# A minibinder against the strand edge and helix of aspartate kinase

The binder covers a patch of a Pseudomonadota aspartate kinase where an exposed strand edge runs beside a helix, with a second strand close by.

Target sequence: MEPAAASSLAVNRDQAKVSVLGVPSQPGLASHILGTMARAHIEADVVVQNTGKDGKTDLSFTVRRNDSARTVELLRVQVLPALGARDVVADTGVCKISIAGTGTHSQVGTASKLFGALREDGIQAQMVSTAEACTSVLIDETQLAQALHTLYRAFGLDPQPAQAAGTTSEMRHNSGIGNVTEWPKVLPC

Starting binder, 65 residues: KIHFTFPFPNGSFSQITVDGKELIVNLIDADEDEKEEKKKLAKEFEKELSELEGESFEVKFNDDN

In silico complex, binder last:
């Protein structure tokens, strides 16, 4: 029986970060890029747009890893010349961790706690998407185990039901289960 | 540096980049009401970060110039 299906961390290793770099800022650049991908049936997740004072915009998002290469190729062929972007790059060395069900934290409070915990433990994080039901962070995949430990600790979620001290062990004890073998792969976000 | 996206109830988003001790708030293409809401969120985020980290963060605004 799995008592921990709600209010937990989920890991998605099937993520690659794709960035369209140095786009001269212009109306509709994100719609153009994401629309091009949608027409090719490439689903995007975790989208961040950052525009600098130099008038250049970077658009970053994640796709499934097996879509990474064709996304880069598609965008280099169709978007770079059309929008005047500098480059399109991909990074398959990332993982997404989603945090759900912390209940009482505001989105700002959650983001602040996340930032502090990751910085304290030296976790290389790149992008954070907050939503009403959950928060997702993109981290370096080589630090996945450390990041999970960090985030379990920071949000009061024991990564393992190893001891009763300071925890409600009955919920996690019945999972003897509350137990590391029952990691949810997908959260509702 | 870390890029944060915060949704608003009306469907728009605020994007804040934390780079070292700076919070860089994207106000480009925002109208005056949106800019006010984004600035308000940024002040809350800066306050929470500063309290948790025990150090001051500086808010910078990237606006249409």

The binder's first strand pairs with target Q126, V128 and T130 through backbone hydrogen bonds. Binder F4, F6, F45 and L49 cover the target helix along V108, A111, S112 and F115, while binder E53 and E55 form salt bridges with target R119. On the other flank, the binder reaches target V48 to T51.

All structures and outcomes here come from computational prediction, and none from measurement. Each variant is compared with the baseline, the best design up to that point.

## F57Q

F57Q is expected to hurt. Binder F57 reaches from a loop to rest against target F115, whereas glutamine finds no lasting partner. The polar side chain probably weakens hydrophobic packing, either at the interface or within the binder. F57 stays.

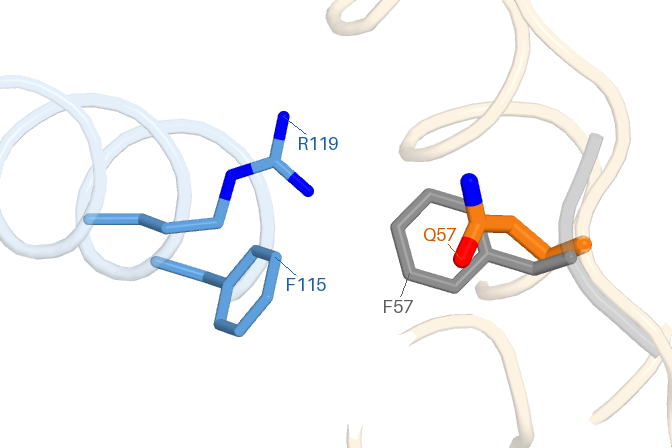
Binder F57Q beside target F115 and R119, with the old side chain gray, the new one orange and target residues blue. Throughout, dashed lines are the polar contacts of just the one model drawn; the discussion ignores those that don't recur across predictions.

## F6L

F6L is expected to hurt badly and is dropped. On the pairing strand, binder F6 nestles among target Q107, V108, A111 and T130. With leucine, the binder cannot be placed reliably, which suggests that this site needs the size or flat shape of the ring as well as hydrophobicity.

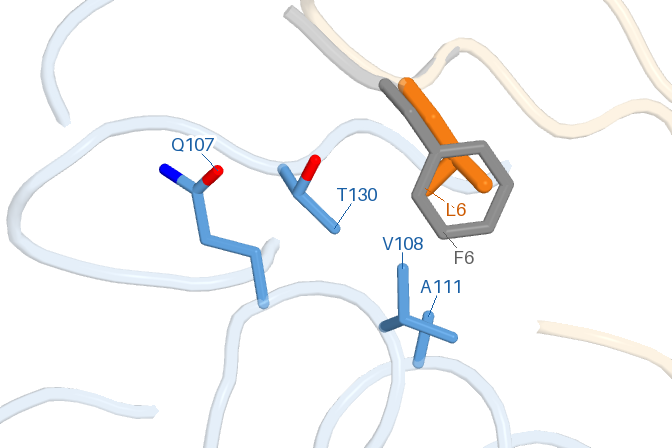
Binder F6L with target Q107, V108, A111 and T130.

## K1Q, L49Q, L52F and E55F

Together, K1Q, L49Q, L52F and E55F are expected to hurt severely, so none is kept. Binder K1 only grazes the target, but L49 lies against target S112 and F115, binder L52 against S112, and binder E55 pairs with target R119. The variant has no dependable binding mode. Losing a hydrophobic side chain and a charge could explain this, though the effects cannot be separated.

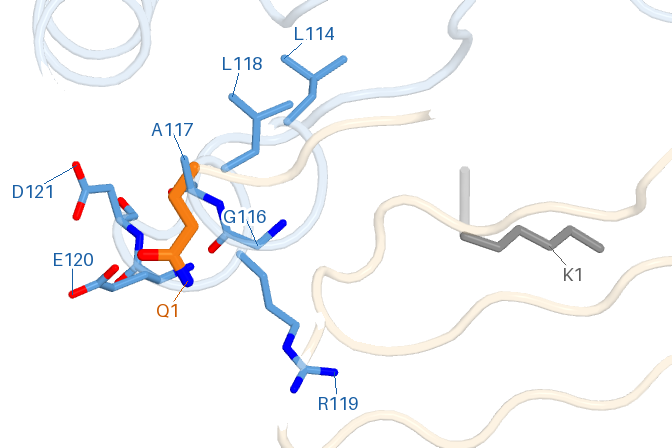
Binder K1Q, with the variant overlaid on the baseline pose and target L114 through D121 drawn.

## H3R, L49F and N62Y

Combining H3R, L49F and N62Y is expected to hurt greatly, and the baseline stands. Binder H3 pairs with the target strand and contacts target V48 and N50. Binder L49 faces the target helix, and binder N62 hydrogen-bonds to the backbone of target T51. Every replacement is bulkier, so crowding is plausible, but the predicted placement is too uncertain to show it.

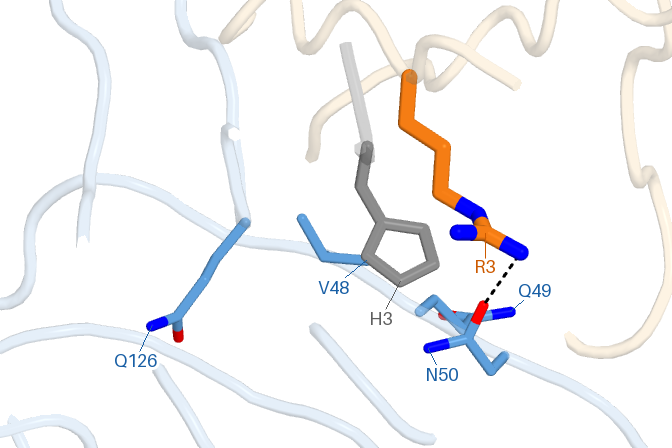
Binder H3R with target V48, Q49, N50 and Q126.

## F6W

F6W is expected to hurt. Tryptophan keeps contact with target Q107, A111 and T130 and adds a hydrogen bond to T130, but it loses target V108, and binder P7 slips off T130. Taken with the leucine result, this points to a site closely fitted to phenylalanine, which is retained.

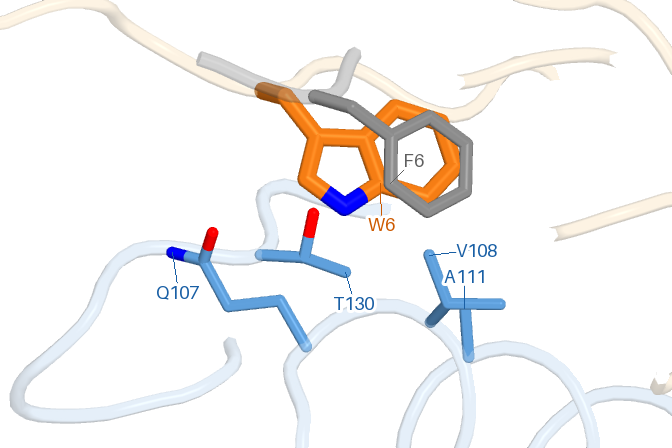
Binder F6W among target Q107, V108, A111 and T130.

## G20E, F45W and E48H

The variant carrying G20E, F45W and E48H is expected to hurt badly and is discarded. Binder G20 sits in a loop just within reach of target R119. In the binder helix, F45 covers target V108, A111 and S112, and binder E48 also meets V108. No trustworthy complex emerges, so overfilling the space between the helices is only one possible cause.

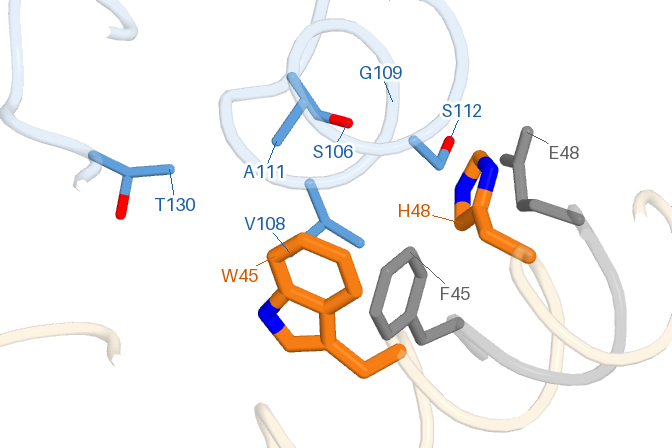
Binder F45W and E48H near target V108, G109, A111 and S112.

## L52E

L52E is expected to help, and it enters the baseline. Leucine at this binder helix position touches target S112, while glutamate reaches target K113 as well. Binder E48 also gains contact with target G109, and the backbone of binder L49 hydrogen-bonds to S112. An acid probably suits this polar, positively charged rim better, although no salt bridge appears.

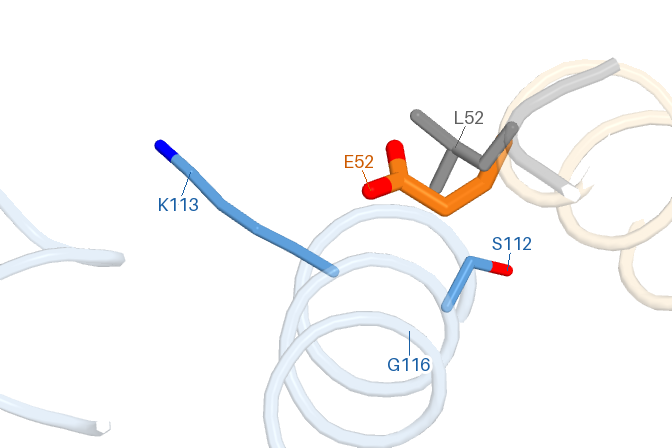
Binder L52E with target S112, K113 and G116.

## K1P

K1P is expected to make little difference and is not adopted. At the binder's N-terminus, either residue merely brushes target A125 and Q126. Binder Q15 gains a hydrogen bond to the backbone of target V47, while binder I28 and F57 let go of target T51 and F115, respectively. These shifts may cancel or simply matter little.

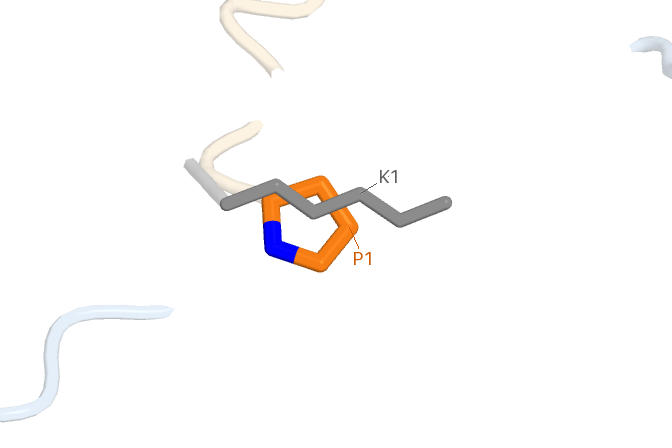
Binder K1P, with no target residue near enough to draw.

## E53W

E53W is expected to hurt, so glutamate stays. Binder E53, at the end of the helix, contacts target F115 and forms a salt bridge with R119. Tryptophan trades these for hydrogen bonding to target S112 and packing against G116. The backbone hydrogen bond to S112 passes from binder L49 to E48, and binder E52 loses its S112 contact. The large ring seems to disturb how the helices meet.

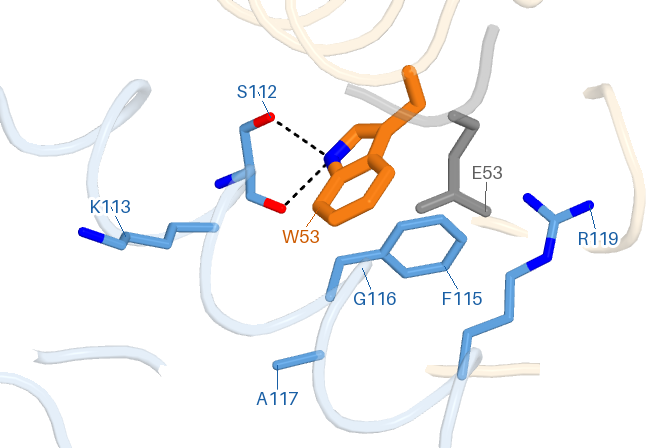
Binder E53W near target S112, F115, G116 and R119.

## H3L, F6I, F13W and E44W

As a group, H3L, F6I, F13W and E44W are expected to hurt severely and are set aside. Binder H3 and F6 belong to the pairing strand, binder F13 touches target L187, and binder E44 skims target V108. The variant cannot be positioned with confidence. Earlier results at position 6 make F6I a suspect, without isolating it.

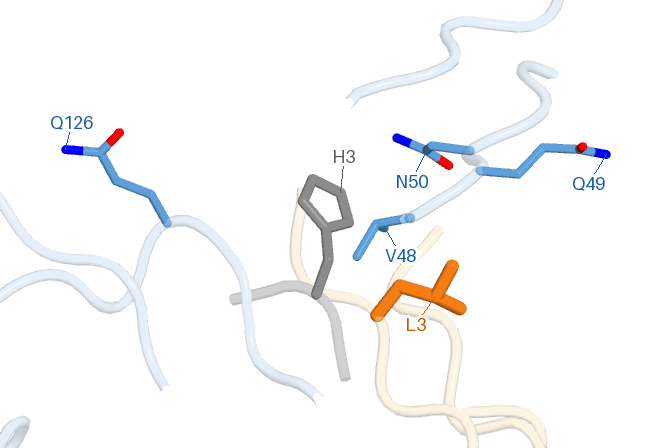
Binder H3L with target V48, Q49, N50 and Q126.

## I2F

I2F is expected to hurt and is not kept. At the start of the pairing strand, binder I2 sits against target F115 and A125. Phenylalanine additionally reaches target L118, but binder H3 loses its backbone hydrogen bond with target Q126. The extra bulk probably pries this end of the strand away.

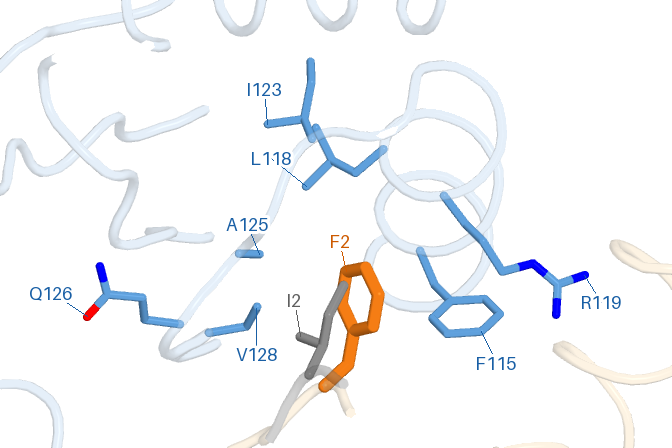
Binder I2F with target F115, L118, A125 and Q126.

## T5I, V18L, F45Y and N62H

Introducing T5I, V18L, F45Y and N62H is expected to hurt greatly, leaving the baseline unchanged. Binder I5 preserves strand pairing and contacts target V48 and S129, but lacks threonine's hydrogen bond to the target V47 backbone. Binder L18 and Y45 keep their predecessors' partners on the target helix. Binder positions 62 and 28 both lose target T51, binder L49 loses its hydrogen bond to target S112, and the binder E55 salt bridge disappears. New packing against target V108, G116 and R119 apparently cannot repay these mostly polar losses.

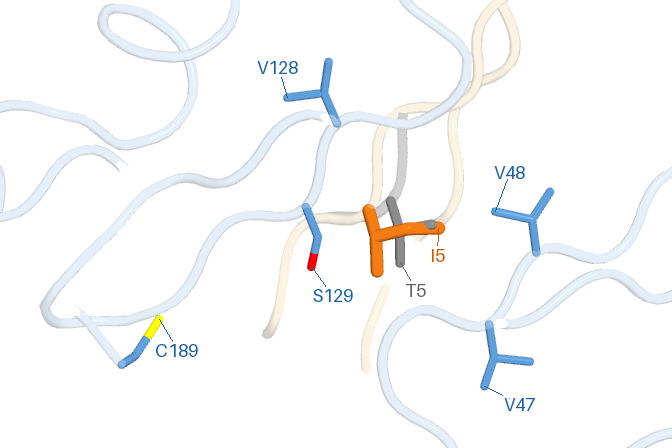
Binder T5I near target V47, V48, V128 and S129.

## I2T, T5N, P9K and D64S

Together, I2T, T5N, P9K and D64S are expected to help, and all are carried forward. Binder T2 keeps isoleucine's contacts with target F115 and A125 and adds hydrogen bonds to target Q124 and the A125 backbone. The backbone of binder K1 now bonds to Q124 too. Binder N5 preserves threonine's hydrogen bonds, while positions 9 and 64 have no persistent target contact before or after. A better-secured strand end may explain the gain, which comes even though binder E53 and F57 lose contact with F115.

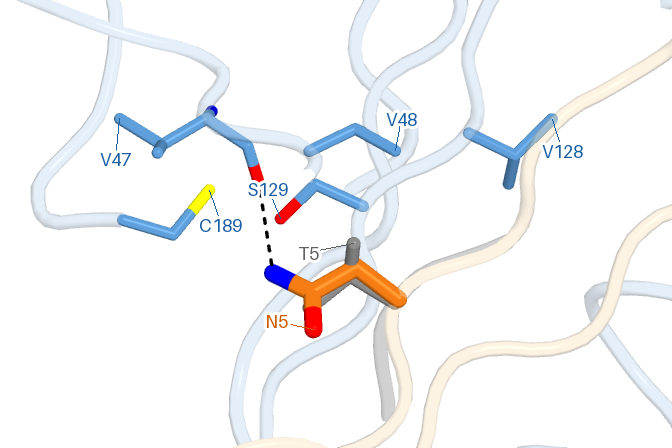
Binder T5N near target V47, V48, V128 and S129.

## K1I, Q15S, E44Q and L49V

The variant with K1I, Q15S, E44Q and L49V is expected to hurt badly and is dropped. In the baseline, binder K1 bonds to target Q124, binder Q15 lies against target Q49, binder E44 is at the margin near target V108, and binder L49 covers target S112 and F115. Shortening positions 15 and 49 could leave gaps, but there is no reliable complex in which to check.

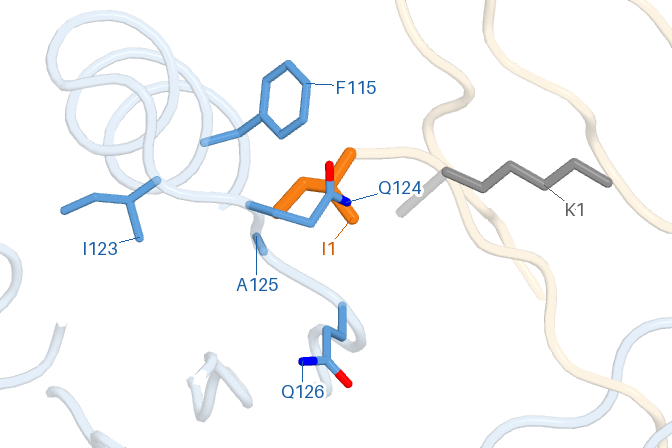
Binder K1I, with the variant overlaid on the baseline pose, near target F115, Q124, A125 and Q126.

## K1P, N26R and E53V

Combining K1P, N26R and E53V is expected to help, and all join the baseline. Binder P1 keeps the backbone hydrogen bond to target Q124. On the binder's third strand, N26 hardly reaches target T51, whereas arginine hydrogen-bonds to it and lies along target Q49. Binder V53 exchanges the salt bridge with target R119 for contact with target F115, while binder E55 still pairs with R119. Since K1P alone is neutral in an earlier baseline, the other mutations are likelier contributors, though neither is tested alone.

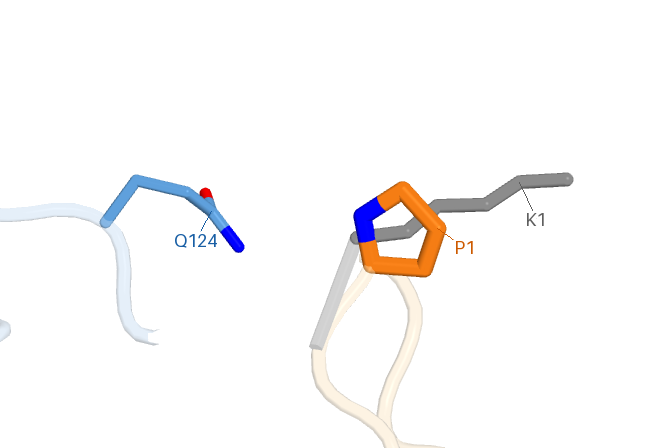
Binder K1P beside target Q124.

## The final design and what the target wants

The best design carries K1P, I2T, T5N, P9K, N26R, L52E, E53V and D64S. It is predicted to be far better than the start, with a confidently modelled interface.

Final sequence: PTHFNFPFKNGSFSQITVDGKELIVRLIDADEDEKEEKKKLAKEFEKELSEEVGESFEVKFNDSN

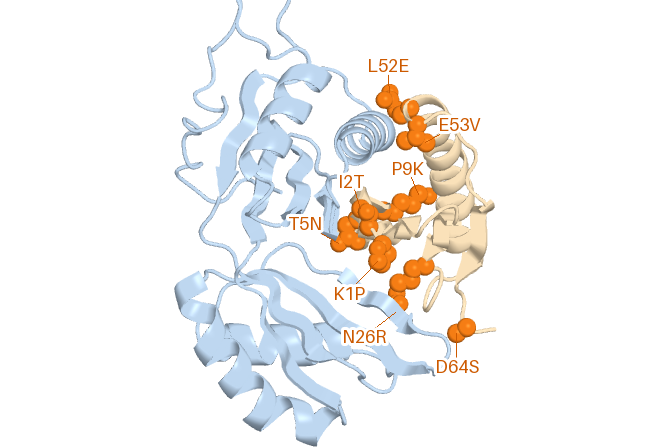
The whole final complex, with the target pale blue, the binder pale orange and side chains that differ from the start as orange spheres.

The predictions favor a binder whose positions 3 and 5 pair through their backbones with target Q126, V128 and T130. Binder position 2 does best with a compact side chain such as threonine, and position 5 with threonine or asparagine, which can bond to the target V47 backbone. Against the target helix, the favored designs keep phenylalanine at binder position 6, supported by F4, V18, F45 and L49, although those supporting residues are never varied alone.

Around this core, the predictions favor polar partners: binder E52 beside target K113, binder E55 at target R119, and binder Q15, R26 and N62 along target Q49 and T51. Binder position 53 accommodates glutamate or valine. They disfavor glutamine at 57, leucine or tryptophan at 6, large aromatic rings at 2 or 53, and extra packing gained at the cost of hydrogen bonds to the target's backbone.